Student: A phenylalanine wedged in sequence between two prolines stands out at this site. What protein is it part of?

Tutor: A bacterial MoaD/ThiS family protein, our target. All the structures and binding outcomes we discuss come from computation, and none is a measurement.

Student: The target sequence is: MAKVIIPFPLRKYAGNRREVIIDGDNLKETMELLLRQYPGLETINHDSALLSIFINNRLIRTGSEKWDTFILNNEDEIALIIPIAGG

The starting design, a 92-residue minibinder, is: SPSLAAVINEAVSNFIKYMRELEKEPEATEKDFEYMELNLYAMLLIIREEFGASKKEIIKAALEALKDPNLRKKLTKDIYKRLIKVLEKFAQ

Backbone model:
Amino acid sequence: MAKVIIPFPLRKYAGNRREVIIDGDNLKETMELLLRQYPGLETINHDSALLSIFINNRLIRTGSEKWDTFILNNEDEIALIIPIAGG
Amino acid sequence: SPSLAAVINEAVSNFIKYMRELEKEPEATEKDFEYMELNLYAMLLIIREEFGASKKEIIKAALEALKDPNLRKKLTKDIYKRLIKVLEKFAQ
């Protein structure tokens, strides 16, 4: 189970929530569940296909690691990173 | 493809834009500002990797972007301090 931090510009796509709790076992499942619950977040990700995330002071770019093997702990916080350049 | 200077200018410009929007939100908290700072920091790391640029080159480009009159007119004292804080963290 993980806490996903919703940055201010994306909040309108996440029910105006600052953060959401997602019950996923790994990063891939957590992100899939998040997008299923808040499909508007997929619209922001459309052209990049690549939301980057920050977990425990570590930047994780889509495609740089195997997300299905990235295990999440209950204290983990996932910060969504908006691509500030492009779009 | 865009230059390092152009990409950094866009990142700084969007940071200022979102900070100004956040300043207008009555329910905004210090954490909201800190997450936008984290977002800029993360983008600087990504830009560094994509361009193969030094931290010094990126910081120089960010400081040059602040000379743009269109950005300076939107730059409040607080937003400037937060931007400098991000650059100082990035320099470490």

How do they meet?

Tutor: The binder's first two helices and the loop between them lie against the target's Phe8 and Pro9, its strand residues Phe54 and Ile81, and its loop from Ile82 to Ala85. The target's Arg11, Arg18 and Arg61 meet acidic side chains. Each design edits the reference, meaning the best binder so far, and is compared with it.

Student: What does Y35L+M36K+L45Q do?

Tutor: The predicted effect is strongly negative. In the reference, these helix 2 residues rest on the target's Ile5, Pro9 and Leu59, respectively. The variant cannot be placed reliably, so its contacts are unknown. Putting lysine and glutamine against nonpolar partners may be costly, but the three edits cannot be separated.

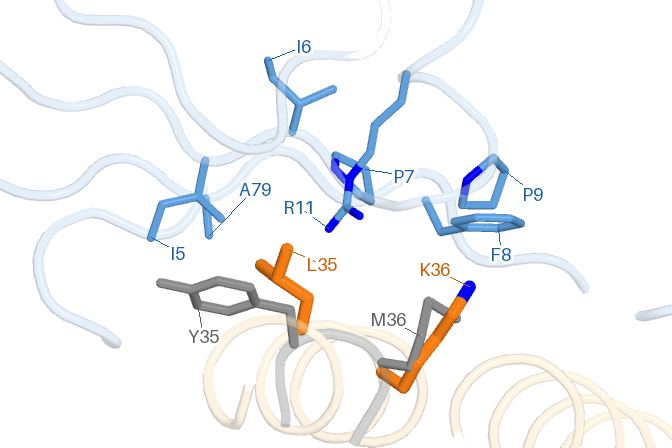
Y35L and M36K near the target's Ile5 and Pro9, with old side chains gray, new ones orange and target residues blue. These views use one predicted model apiece and draw its polar contacts as dashes; the description keeps to bonds found in a majority of the models.

Student: And V7E?

Tutor: Its predicted effect is negative. Val7, in binder helix 1, only grazes the target's Ala85, and glutamate grazes Ile84 and Ala85. Elsewhere, binder Asn14 loses its hydrogen bond to the target's Ile84 backbone, and binder Glu50 its salt bridge to target Arg61. The added charge finds no partner and may unsettle the fit.

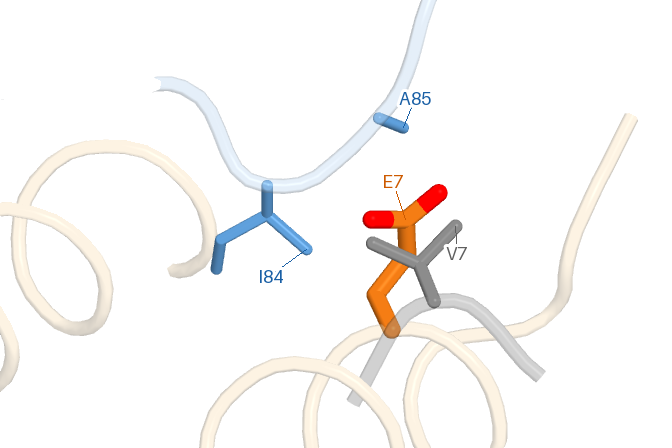
V7E beside the target's Ile84 and Ala85.

Student: What about E21M+Y41M+E50R?

Tutor: The prediction is strongly negative, with no dependable binding arrangement. Originally, Glu21 in binder helix 1 lies against target Phe8, while Tyr41 and Glu50 in helix 2 meet target Phe54 and Arg61. Arginine facing arginine could repel, and methionine gives up an aromatic pairing, though neither change is tested alone.

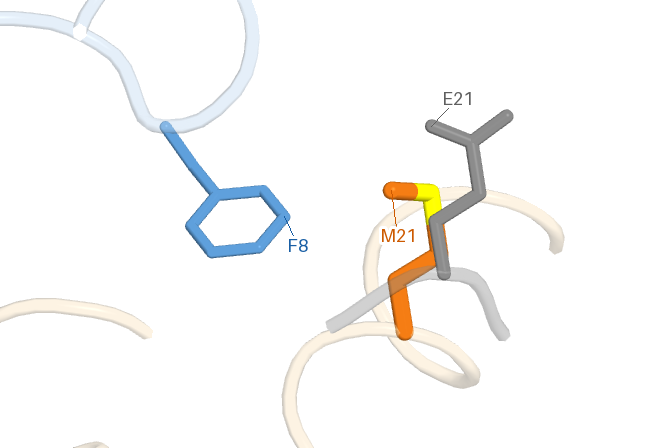
E21M near the target's Phe8.

Student: How does E21L+L38S+E50Y fare?

Tutor: The predicted effect is negative, and the binder sits differently. Its residue 21 moves from the target's Phe8 to Phe54 and Asn57, and residue 50 trades the Arg61 salt bridge for packing on Phe8. Binder Leu38, in helix 2, covers target Phe54 in the reference, whereas serine keeps no steady contact. New hydrophobic contacts need not compensate for a lost arrangement.

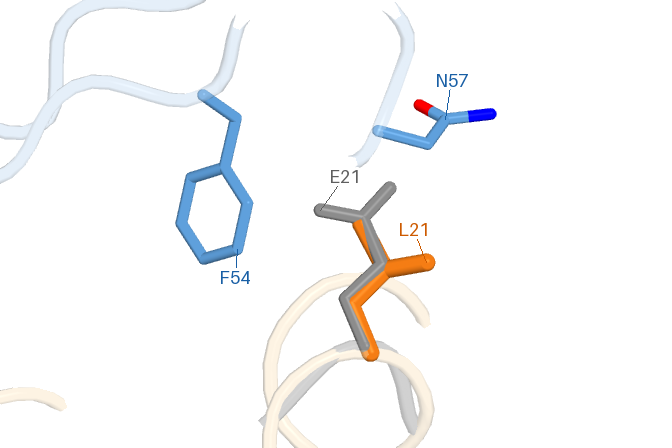
E21L with the target's Phe54 and Asn57, the old binder overlaid on the new pose.

Student: What happens with I46D?

Tutor: It comes out negative in the prediction. Ile46, in binder helix 2, leans on the target's Leu59 and Arg61. Aspartate instead hydrogen-bonds to target Ser52 and forms a salt bridge with Arg61, while binder Glu50 loses its own bridge to that arginine. One charge pair replaces another, so the lost hydrophobic cover is a plausible cost.

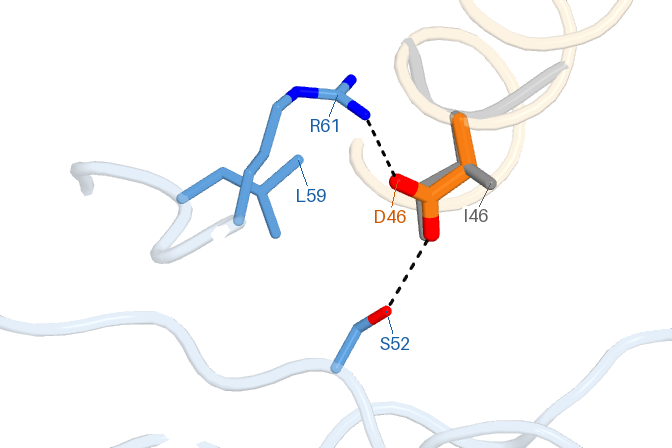
I46D among the target's Ser52, Leu59 and Arg61.

Student: And M43N?

Tutor: The predicted effect is positive, making this the new reference. Met43, in binder helix 2, rests on the target's Pro83 and Ile84. Asparagine keeps the Ile84 contact and adds hydrogen bonds to the backbone of Ile82 and Ile84. Even a loop of hydrophobic residues has polar backbone groups, and a short amide seems well suited to them.

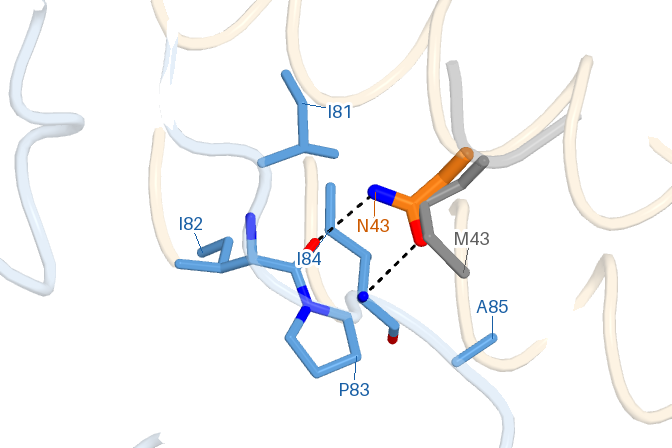
M43N along the target's loop from Ile82 to Ala85.

Student: What comes of Y35R+M36E+N43T?

Tutor: A strongly negative predicted effect, with no trustworthy placement. In the reference, binder Tyr35 contacts the target's Ile5, Arg18 and Glu19, Met36 covers its Phe8 and Pro9, and Asn43 bonds to its backbone. Two charges arrive at a largely nonpolar patch and the amide disappears, and any of these changes could be responsible.

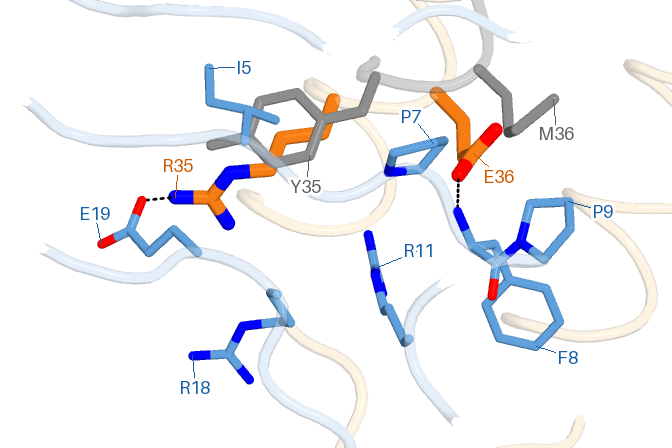
Y35R and M36E near the target's Ile5, Phe8, Pro9, Arg18 and Glu19.

Student: How about D32T?

Tutor: Here the predicted effect is large and negative. Asp32, in binder helix 2, forms salt bridges with both Arg11 and Arg18 of the target. Threonine merely brushes Arg18, and binder Tyr35 also lets go of target Glu19. A neutral hydroxyl apparently cannot replace a carboxylate shared by two arginines.

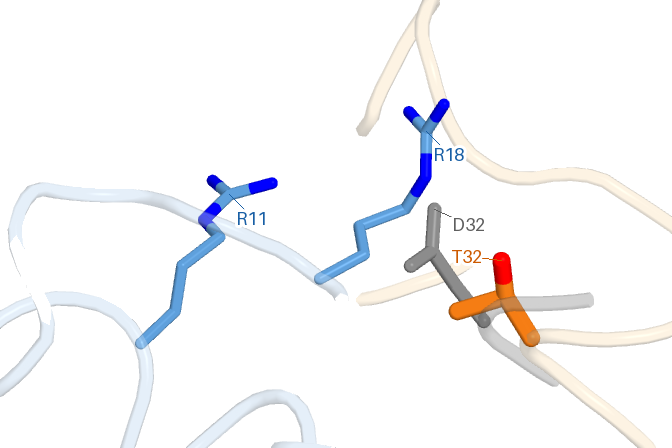
D32T facing the target's Arg11 and Arg18.

Student: What does E10Y+Y18R+L38E give?

Tutor: It is predicted to be strongly negative, and its position on the target is uncertain. Before the edits, Glu10 and Tyr18 of binder helix 1 touch the target's Ala85 and Pro9, and binder Leu38 touches Phe54. Charging two positions that face nonpolar rings may hurt, but the blame cannot be divided.

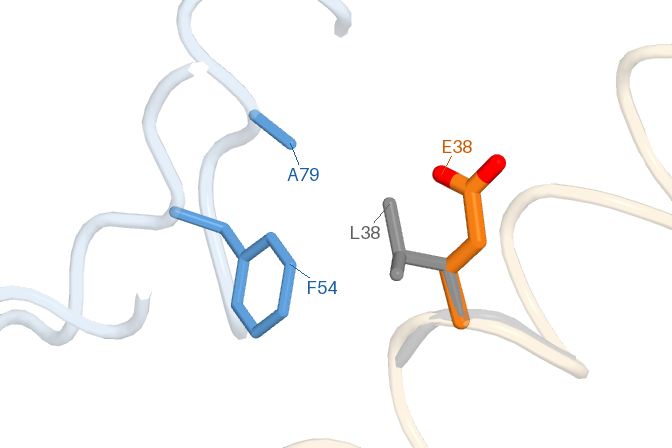
L38E near the target's Phe54 and Ala79, the variant overlaid on the earlier design's pose.

Student: And N14V?

Tutor: The predicted effect is about neutral, and the reference stays. Asn14, in binder helix 1, hydrogen-bonds to the target's Ile84 backbone, while valine makes no lasting contact. That particular bond therefore seems dispensable in this design.

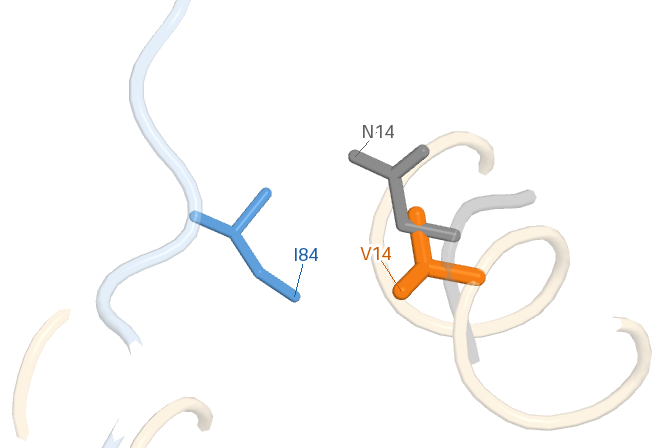
N14V near the target's Ile84.

Student: What about D32L?

Tutor: The effect is predicted to be strongly negative. No reliable complex emerges, and leucine cannot form the binder aspartate's salt bridges to target Arg11 and Arg18. With both a polar and a hydrophobic replacement faring poorly on their own, the negative charge looks like the important feature.

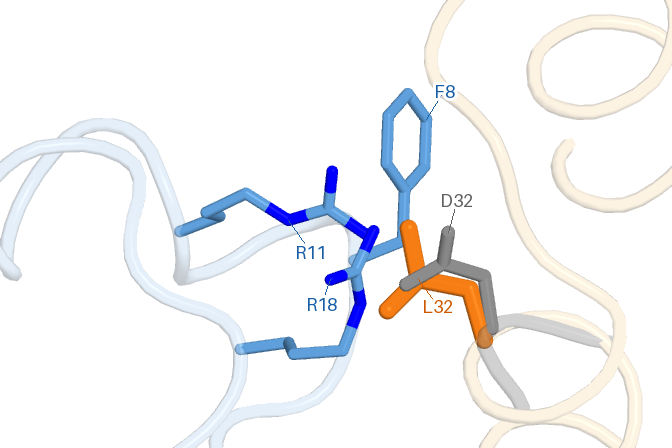
D32L near the target's Phe8, Arg11 and Arg18, the variant overlaid on the earlier design's pose.

Student: How does N14Q do?

Tutor: Its predicted effect is positive, and it joins M43N in the reference. The longer amide hydrogen-bonds to the backbone of target Pro83 instead of Ile84. Binder Thr29 also gains contact with target Arg18, while binder Asn43 loses its Ile84 hydrogen bond. Since valine costs little here, the gain may reflect glutamine's reach or the wider adjustment, more than simply having a bond.

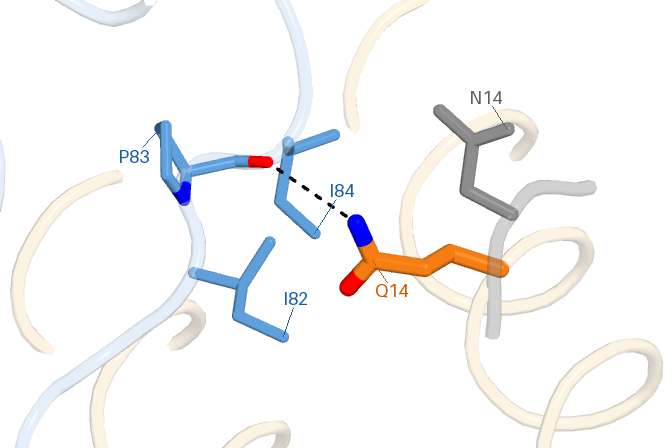
N14Q beside the target's Ile82, Pro83 and Ile84.

Student: What follows from E21D+M36V+N39M?

Tutor: A large negative effect is predicted. Binder residue 21 only skims target Phe8 before and after. Valine at 36 loses methionine's contacts with the target's Phe8 and Pro9. Asn39, in binder helix 2, packs against target Ile81 and bonds to the Ile82 backbone; methionine does neither and lies on Pro7. Binder Gln14 also loses its backbone bond. The edits at 36 and 39 are the likelier causes, though neither is isolated.

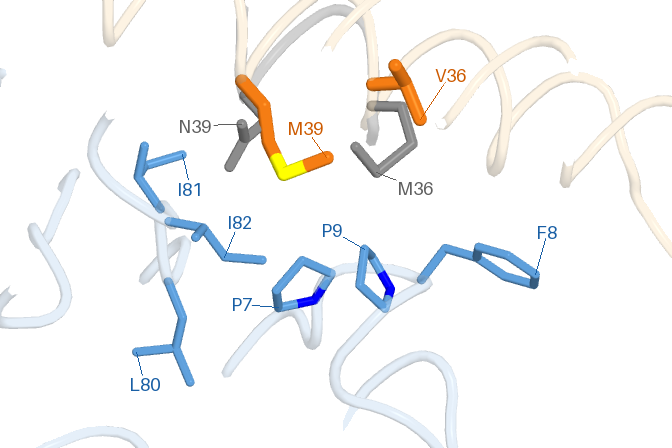
N39M and M36V near the target's Pro7, Phe8, Pro9, Ile81 and Ile82.

Student: And E21D+T29I+Y35M?

Tutor: The predicted effect is positive, and all three edits enter the reference. Binder Asp21 again hardly meets target Phe8. In the binder's loop, Ile29 keeps threonine's packing against target Arg18 without the hydrogen bond. Met35 gives up tyrosine's contacts with target Arg18 and Glu19 and settles against Ile5, Pro7 and Ala79. A flexible nonpolar chain may suit that patch, but the credit belongs to the combination.

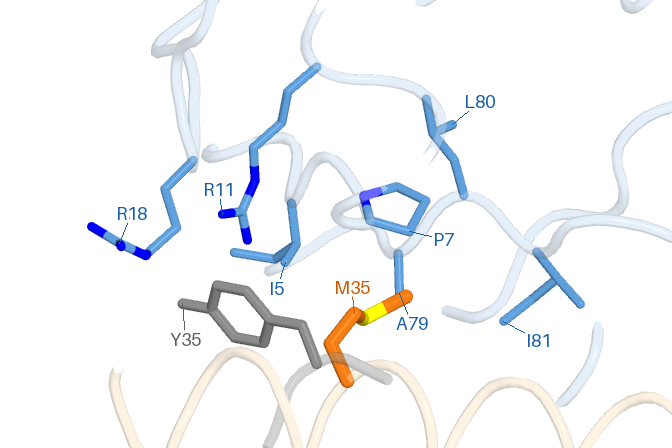
Y35M among the target's Ile5, Pro7 and Ala79.

Student: What is the outcome for E10F+E25R+L45I?

Tutor: Negative, according to the prediction. Binder Phe10 keeps glutamate's contact with target Ile84 but not Ala85. Arg25, in the binder's loop, lies on target Phe8 as glutamate does, and binder Ile45 sits more firmly on target Leu59 than leucine. Meanwhile, the binder loses contacts from Gln14 to target Pro83, Tyr18 to Ile82, and Asn39 to Ile81. Those losses may matter, but the contacts do not show which edit causes them.

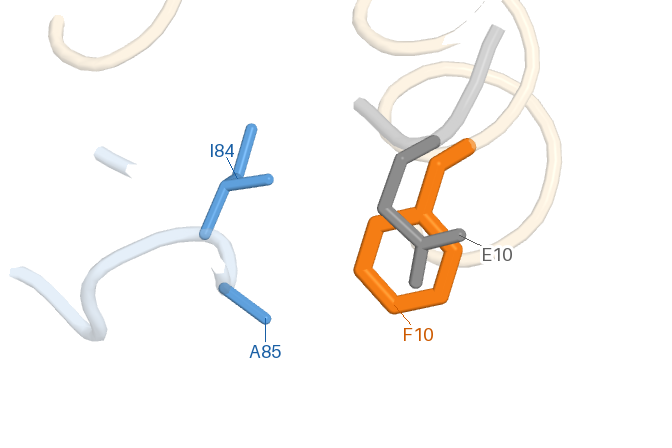
E10F beside the target's Ile84 and Ala85.

Student: What about A11S+N39V+A42F?

Tutor: The predicted effect is strongly negative. Ser11, in binder helix 1, touches target Ile84 just as alanine does. Val39 retains target Ile81 but loses the Ile82 contact and backbone bond. In helix 2, Phe42 keeps alanine's partners, target Phe54 and Ile81, and adds Asn57, while binder Leu38 and Tyr41 come off Phe54. The bulky ring may crowd its neighbors out, although the missing amide could matter as much.

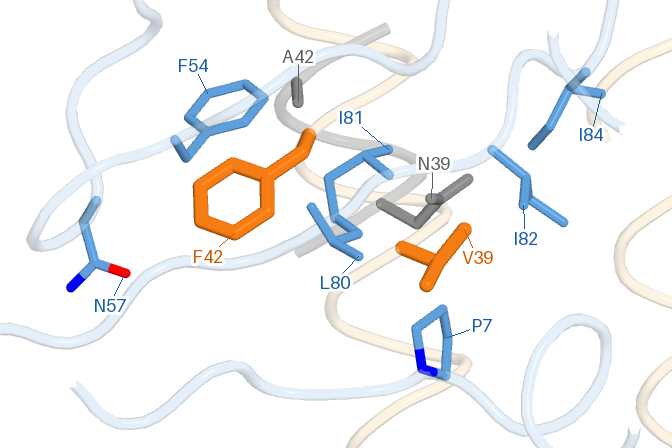
N39V and A42F near the target's Phe54, Asn57, Ile81 and Ile82.

Student: Which design is best overall?

Tutor: The one carrying N14Q+E21D+T29I+Y35M+M43N. Its predicted effect relative to the start is strongly positive, and its interface is modelled with confidence.

Its sequence is: SPSLAAVINEAVSQFIKYMRDLEKEPEAIEKDFEMMELNLYANLLIIREEFGASKKEIIKAALEALKDPNLRKKLTKDIYKRLIKVLEKFAQ

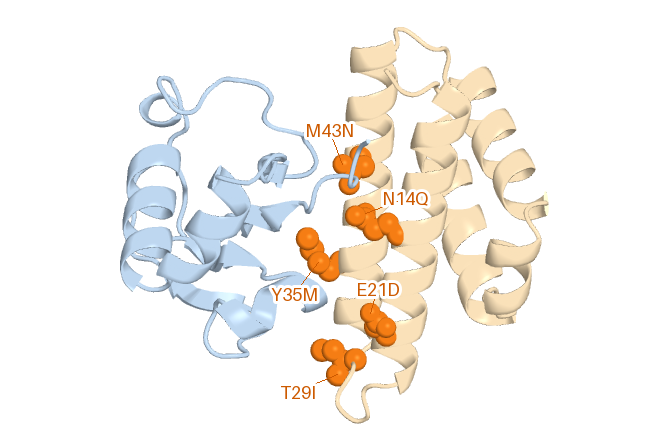
The final complex, with the target pale blue, the binder pale orange and side chains that differ from the start as orange spheres.

Student: So what does this target want from a binder?

Tutor: The predictions favor aspartate at binder position 32, shared by the target's Arg11 and Arg18, and amides along the backbone of its Ile82 and Pro83: glutamine at binder position 14 and asparagines at 39 and 43. They also favor isoleucine over aspartate at 46, against target Leu59 and Arg61, with binder Glu49 supplying a salt bridge.

Less certainly, because the evidence comes from combined edits, they favor methionines at binder positions 35 and 36 over the target's Ile5, Pro7 and Pro9, and binder Leu38, Tyr41 and a small Ala42 around target Phe54. The changes to avoid, on these predictions, are removing the charge at 32, adding an acid at 7 or 46, and probably charging the hydrophobic face, removing the amide at 39 or adding bulk at 42.